# Designing a nanobody against a marine prolyl 4-hydroxylase domain protein

The target is a marine metagenome protein containing a prolyl 4-hydroxylase alpha subunit Fe(2+) 2OG dioxygenase domain.

Target sequence: MINDNFLDIESFHKIQTKLLSEDIHWFYHNYTDNIYQDNNQFYFGHHFYELNRWTSPFAEILEPLLLKIKPVCIHSIRANLMARTNEIAESDFHSDLKEFIPDEDRLSQWTTAIFYINTNNGYTKLSDGTIVESKSNRLLTMSSNIEHLGTTCTDQKRRVVINLNYYL

Starting nanobody, numbered sequentially: EVQLVESGGGQVETGGSLRLSCQASGSTSSISFMAWFRQRPGKEREFVATIFLDIGDTTYGSSVKGRFTISRDNAKSTVYLQMNSLKPEDTAVYYCYAFQGLRYSWGQGTQVTVSS

Modelled complex:
Amino acid sequence: MINDNFLDIESFHKIQTKLLSEDIHWFYHNYTDNIYQDNNQFYFGHHFYELNRWTSPFAEILEPLLLKIKPVCIHSIRANLMARTNEIAESDFHSDLKEFIPDEDRLSQWTTAIFYINTNNGYTKLSDGTIVESKSNRLLTMSSNIEHLGTTCTDQKRRVVINLNYYL
Amino acid sequence: EVQLVESGGGQVETGGSLRLSCQASGSTSSISFMAWFRQRPGKEREFVATIFLDIGDTTYGSSVKGRFTISRDNAKSTVYLQMNSLKPEDTAVYYCYAFQGLRYSWGQGTQVTVSS
């Protein structure tokens, strides 16, 4: 499900400005844990919530987003930053909660959401081939059993999203 | 609700030190982290330091790392900011902050003035 202009412009700009600023810390991650090391992709992450803990001094910026979503339980919230590449690079298909909730019926009751921070030519691809373009202030929601991948972009310095996993 | 009371602000020479304190009262058992922010003249409020009360991890703003240290009283909901090697650029109102999920509290602030 796609919701454009999800937050009012003032609330959205507060989130966007913080995530695109020099004030926030980003941690380097490799995409691959493949023993053959044939993937050249990486990304940067900033965790707001994981392992039943708030983990960012900037968690306050999430307030308007979470007040509108109204989750009953939060599994994880992480911002992802993918640096520009010369050609769009796709990651591998995955579902965020699979290794934590292996029962497909229970997994399908959870929500995975992607909140897009900046407009760019990168996208999210769903396992059925659906393409969701990166557009500022867009919320994509899906059942957590749906596999998806993200991409880099070529037309901006970086692609930034907030990835959320929660229960309604 | 949590109430925050800062103390320890004042005037100090360049290169000097100050120690700020923040005491939290009220429903303090639910505090996830406490932090210091500051507001320099004509600037927006900026992050200084945080301490996560469950495991004791700390993080710092880039402009203060290596000079400032956040710490806590083991038995109390009190945090400290030890400010060393102070510069005129550190002149600001310093605010204590406490986060309890989507509830948060700010102190009224304490003035720190670093003279040349």

Every structure and binding outcome here is a computational prediction, not a measurement.

## F52T and G101Y

Problem: How does the starting nanobody respond to F52T in CDR2 and G101Y in CDR3?

Solution: Predicted affinity is much lower. F52 rests against target T55 and S56, while G101 only grazes target W54. The mutant has no reliable pose, so either the lost ring or the added bulk could be responsible.

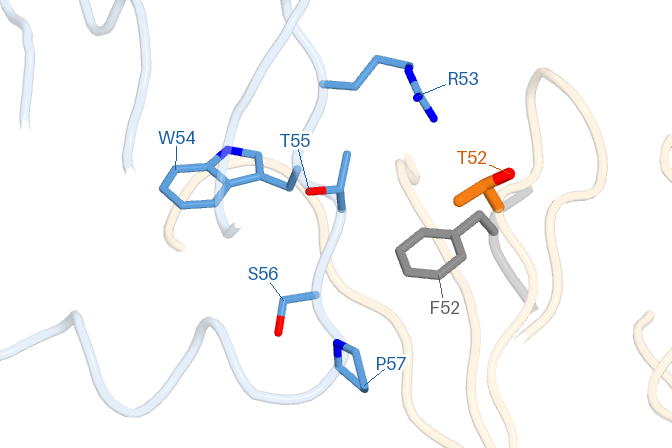
F52T near target R53 to P57, with the old side chain gray, the new one orange and target residues blue. The close-ups each come from a single predicted structure, whose polar contacts are dashed; some don't hold up in repeat predictions, and the text doesn't count them.

## I55K

Problem: What does I55K in CDR2 do?

Solution: It is expected to help, and becomes the baseline. Like isoleucine, lysine leans on target R53, though it brings a like charge close. Meanwhile, binder D57 gains a salt bridge to R53 and binder F52 reaches target W54, which may outweigh the repulsion.

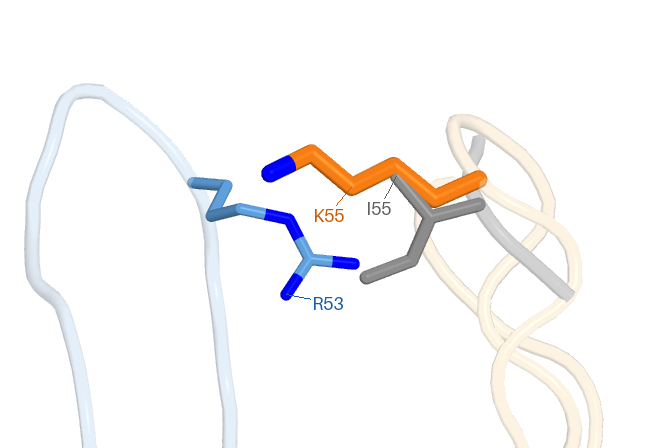
I55K beside target R53.

## T59E

Problem: Does T59E in CDR2 make a difference?

Solution: The modelled interaction gets stronger, and E59 is carried forward. Threonine has no steady contact, and glutamate only brushes target H25, T55 and P57. Such light contacts do not clearly explain the gain.

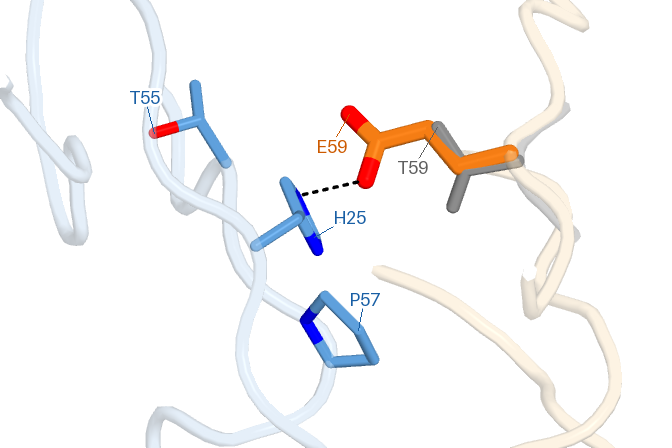
T59E with target H25, T55 and P57.

## F33W

Problem: What happens with F33W in CDR1?

Solution: This is a large predicted loss. F33 lies against target S56 and P57, whereas the mutant finds no dependable pose. Tryptophan's double ring may be too big here.

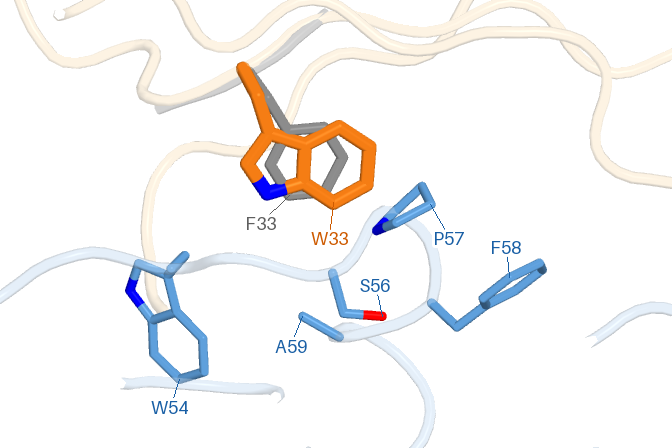
F33W near target W54, S56 and P57.

## F33L and Y97F

Problem: How does F33L fare together with Y97F in CDR3?

Solution: The pair falls far behind in the prediction. Leucine removes the ring facing target S56 and P57, and phenylalanine lacks the hydroxyl that Y97 offers for its hydrogen bond to target E60. The pose becomes uncertain, and the two effects cannot be separated.

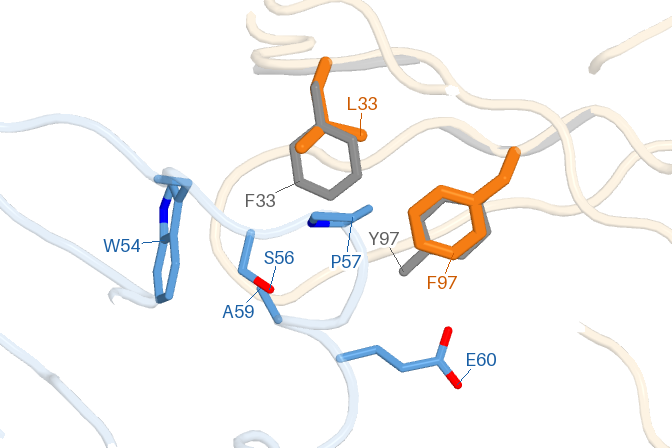
F33L and Y97F with target S56, P57 and E60.

## F52L and Y104W

Problem: What follows from F52L with Y104W in CDR3?

Solution: Predicted affinity drops sharply. In the baseline, F52 covers target W54 to S56, while Y104 touches target E60 and hydrogen-bonds to E63. The mutant cannot be placed confidently, perhaps for want of the first ring or the second's hydroxyl.

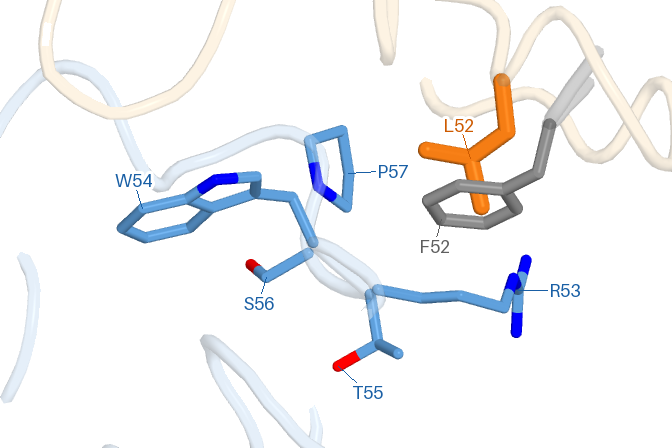
F52L along target R53 to P57.

## D57W and E59T

Problem: What if D57W in CDR2 accompanies the reversion E59T?

Solution: Together they are expected to hurt badly. Tryptophan cannot form D57's salt bridge with target R53, and threonine undoes an earlier predicted gain. No trustworthy pose emerges.

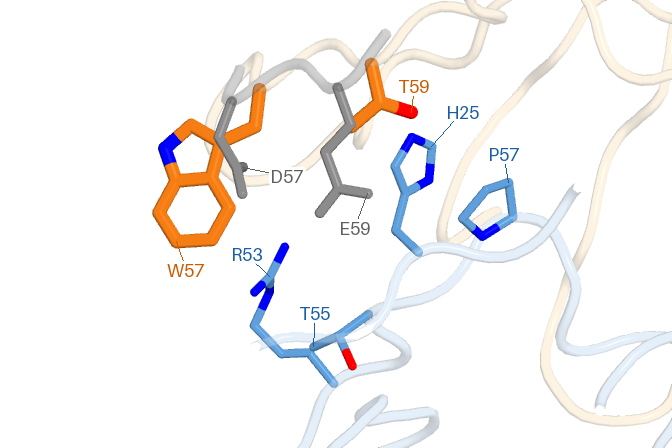
D57W and E59T near target H25, R53, T55 and P57.

## D57W

Problem: And what does D57W do alone?

Solution: The modelled interaction gets weaker, though less severely than with the pair, suggesting that E59 is useful. Tryptophan packs against target R53 in place of the salt bridge. Binder K55 also loses R53, and binder F99 loses target E60. An acid seems the better partner for this arginine.

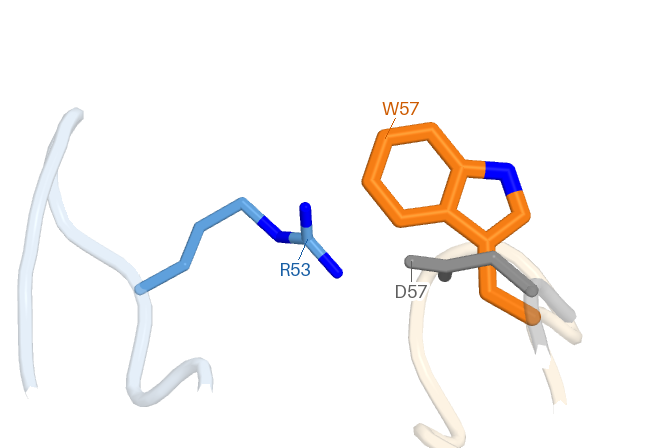
D57W beside target R53.

## Y97G and Y104D

Problem: How do Y97G and Y104D affect the design?

Solution: The predicted loss is large. Both tyrosines give up their hydrogen bonds, to target E60 and E63 respectively. Glycine makes no lasting contact, and aspartate puts a negative charge near E60, where repulsion is likely. The pose shifts, and binder framework residue F47 leaves target P57 and F58.

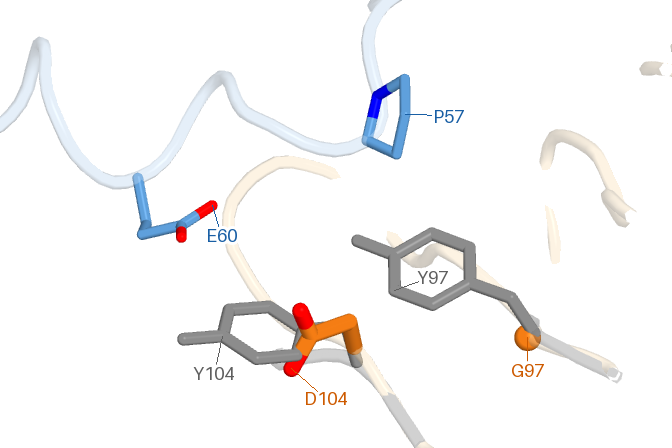
Y97G and Y104D with target P57 and E60.

## S32D and F52Y

Problem: What comes of S32D in CDR1 combined with F52Y?

Solution: This mutant comes out ahead in the prediction and is the new baseline. D32 sits against target W54, as serine does. Y52 still touches target T55 and adds hydrogen bonds to the backbone of T55 and S56, while binder L102 picks up W54. Those bonds are a plausible cause, but neither change is tested alone.

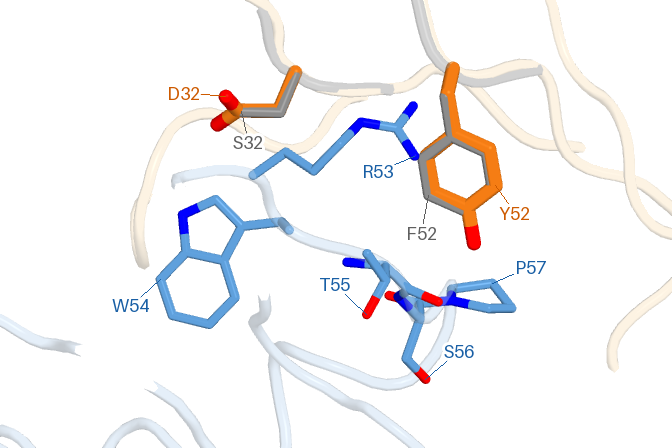
S32D and F52Y along target R53 to P57.

## D32I and E59P

Problem: What is the effect of D32I with E59P?

Solution: The modelled interaction is far weaker, with no settled pose. Isoleucine puts a branched, greasy group where D32 meets target W54. Proline replaces a glutamate that skims target T55 and P57, and may distort the binder's backbone. Either could be the cause.

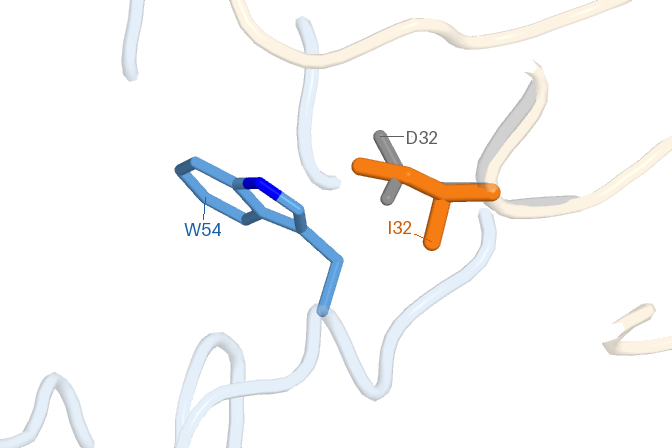
D32I beside target W54.

## T50W and D54W

Problem: How does CDR2 respond to T50W and D54W?

Solution: Predicted affinity falls steeply, and the placement is unreliable. T50 fits against target P57, where tryptophan may be crowded. The other change removes the salt bridge between binder D54 and target R53.

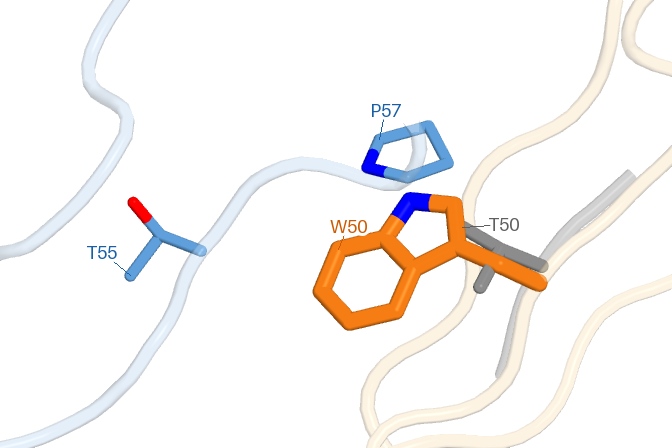
T50W near target T55 and P57.

## F99L

Problem: Does F99L in CDR3 matter?

Solution: It is expected to hurt considerably. F99 spans target W54, A59 and E60, bridging a loop and a helix, and with leucine no convincing pose appears. A broad, flat ring seems to matter beyond hydrophobicity alone.

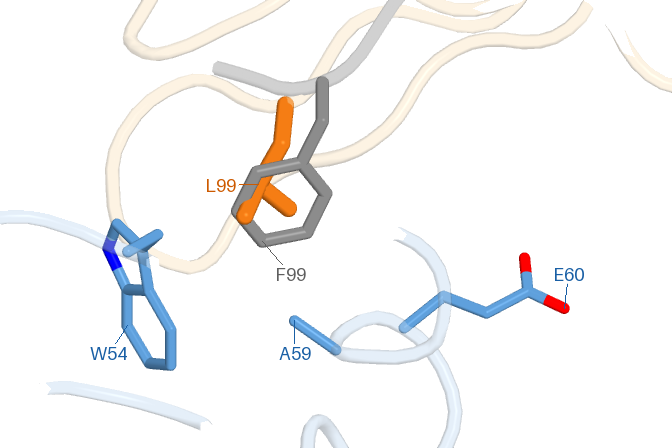
F99L with target W54, A59 and E60.

## Y52K and L102F

Problem: Where does Y52K with L102F in CDR3 land?

Solution: It lands far behind in the prediction. Lysine keeps the backbone hydrogen bond to target T55, loses the one to S56 and lies against positively charged R53. F102 retains leucine's contacts with target W54 and L66 and adds E60, L62 and E63. Wider contact does not rescue the pair, and either change may contribute to the loss.

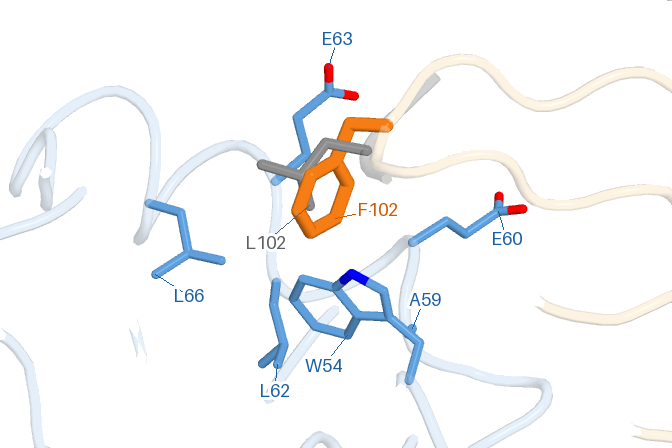
L102F among target W54, E60, L62, E63 and L66.

## Y52N

Problem: What does Y52N do by itself?

Solution: It brings a large predicted loss and no credible pose. Asparagine can form hydrogen bonds, but probably lacks the reach and surface that tyrosine presents to target T55 and S56. Every non-aromatic residue tried here appears in a mutant that fares poorly, although only this one is tested alone.

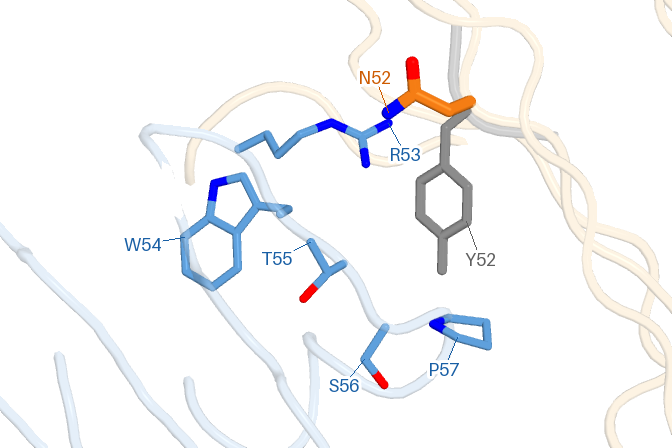
Y52N along target R53 to P57.

## I31P

Problem: What about I31P in CDR1?

Solution: Predicted affinity is essentially unchanged, and the baseline keeps I31. Neither residue makes steady contact with the target, which probably explains the tolerance.

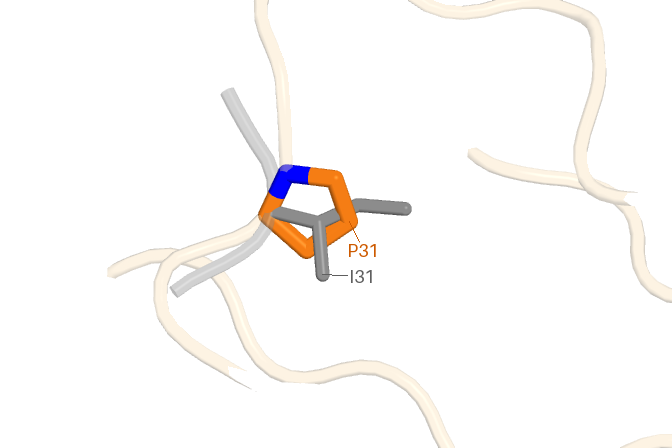
I31P, with no target residue close enough to draw.

## Y97I

Problem: How does Y97I play out?

Solution: The modelled interaction gets much weaker. Isoleucine loses both the packing and the hydrogen bond with target E60. Binder Y104 also trades its bond to target E63 for one to the backbone of P57, so Y97 may help position its neighbor.

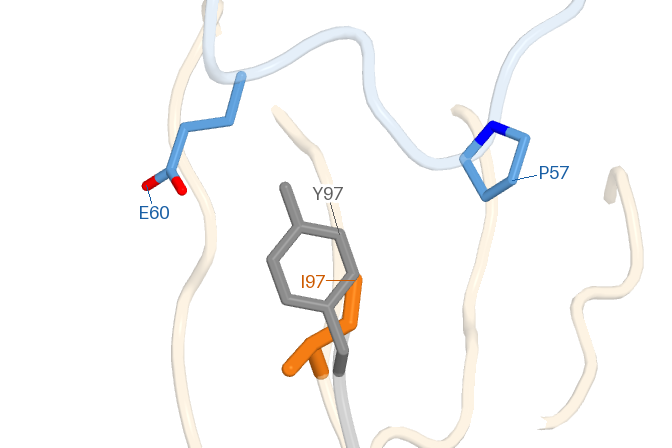
Y97I near target P57 and E60.

## The final design

The best design carries S32D, F52Y, I55K and T59E. It comes out far ahead of the start in the prediction, with a confidently modelled interface.

Final sequence: EVQLVESGGGQVETGGSLRLSCQASGSTSSIDFMAWFRQRPGKEREFVATIYLDKGDTEYGSSVKGRFTISRDNAKSTVYLQMNSLKPEDTAVYYCYAFQGLRYSWGQGTQVTVSS

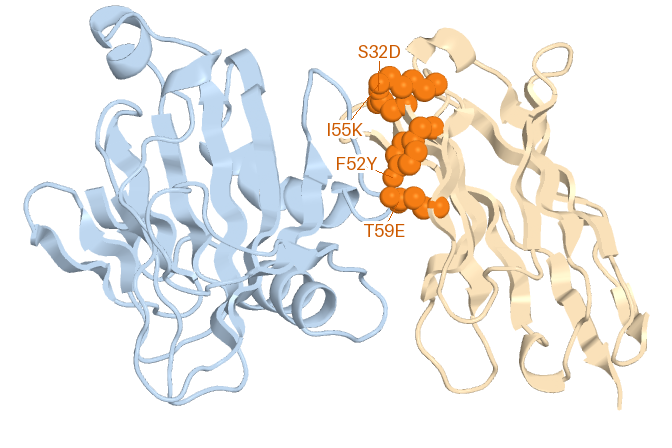
The final complex, with the target pale blue, the binder pale orange and the changed side chains as orange spheres.

## What this target wants from a binder

Along the target loop from R53 to F58, the predictions favor aromatic rings of the right size. Binder F33 covers S56 and P57, Y52 hydrogen-bonds to the backbone, and F99 links W54 to the helix. Binder T50 and framework residues F37 and F47 complete the packing around target P57 and F58.

The target's charged residues appear to want complementary partners: binder aspartates at 54 and 57 for R53, and tyrosines at 97 and 104 for E60 and E63. Binder L102 meets target W54 and L66. The predictions also favor binder K55 and E59, for less obvious reasons, while D32 is supported only alongside Y52.

The clearest things to avoid in the binder are tryptophan at 33 or 57 and the loss of the ring at 52, 97 or 99. Paired changes also caution against bulk at 50 and an acid at 104, facing target E60.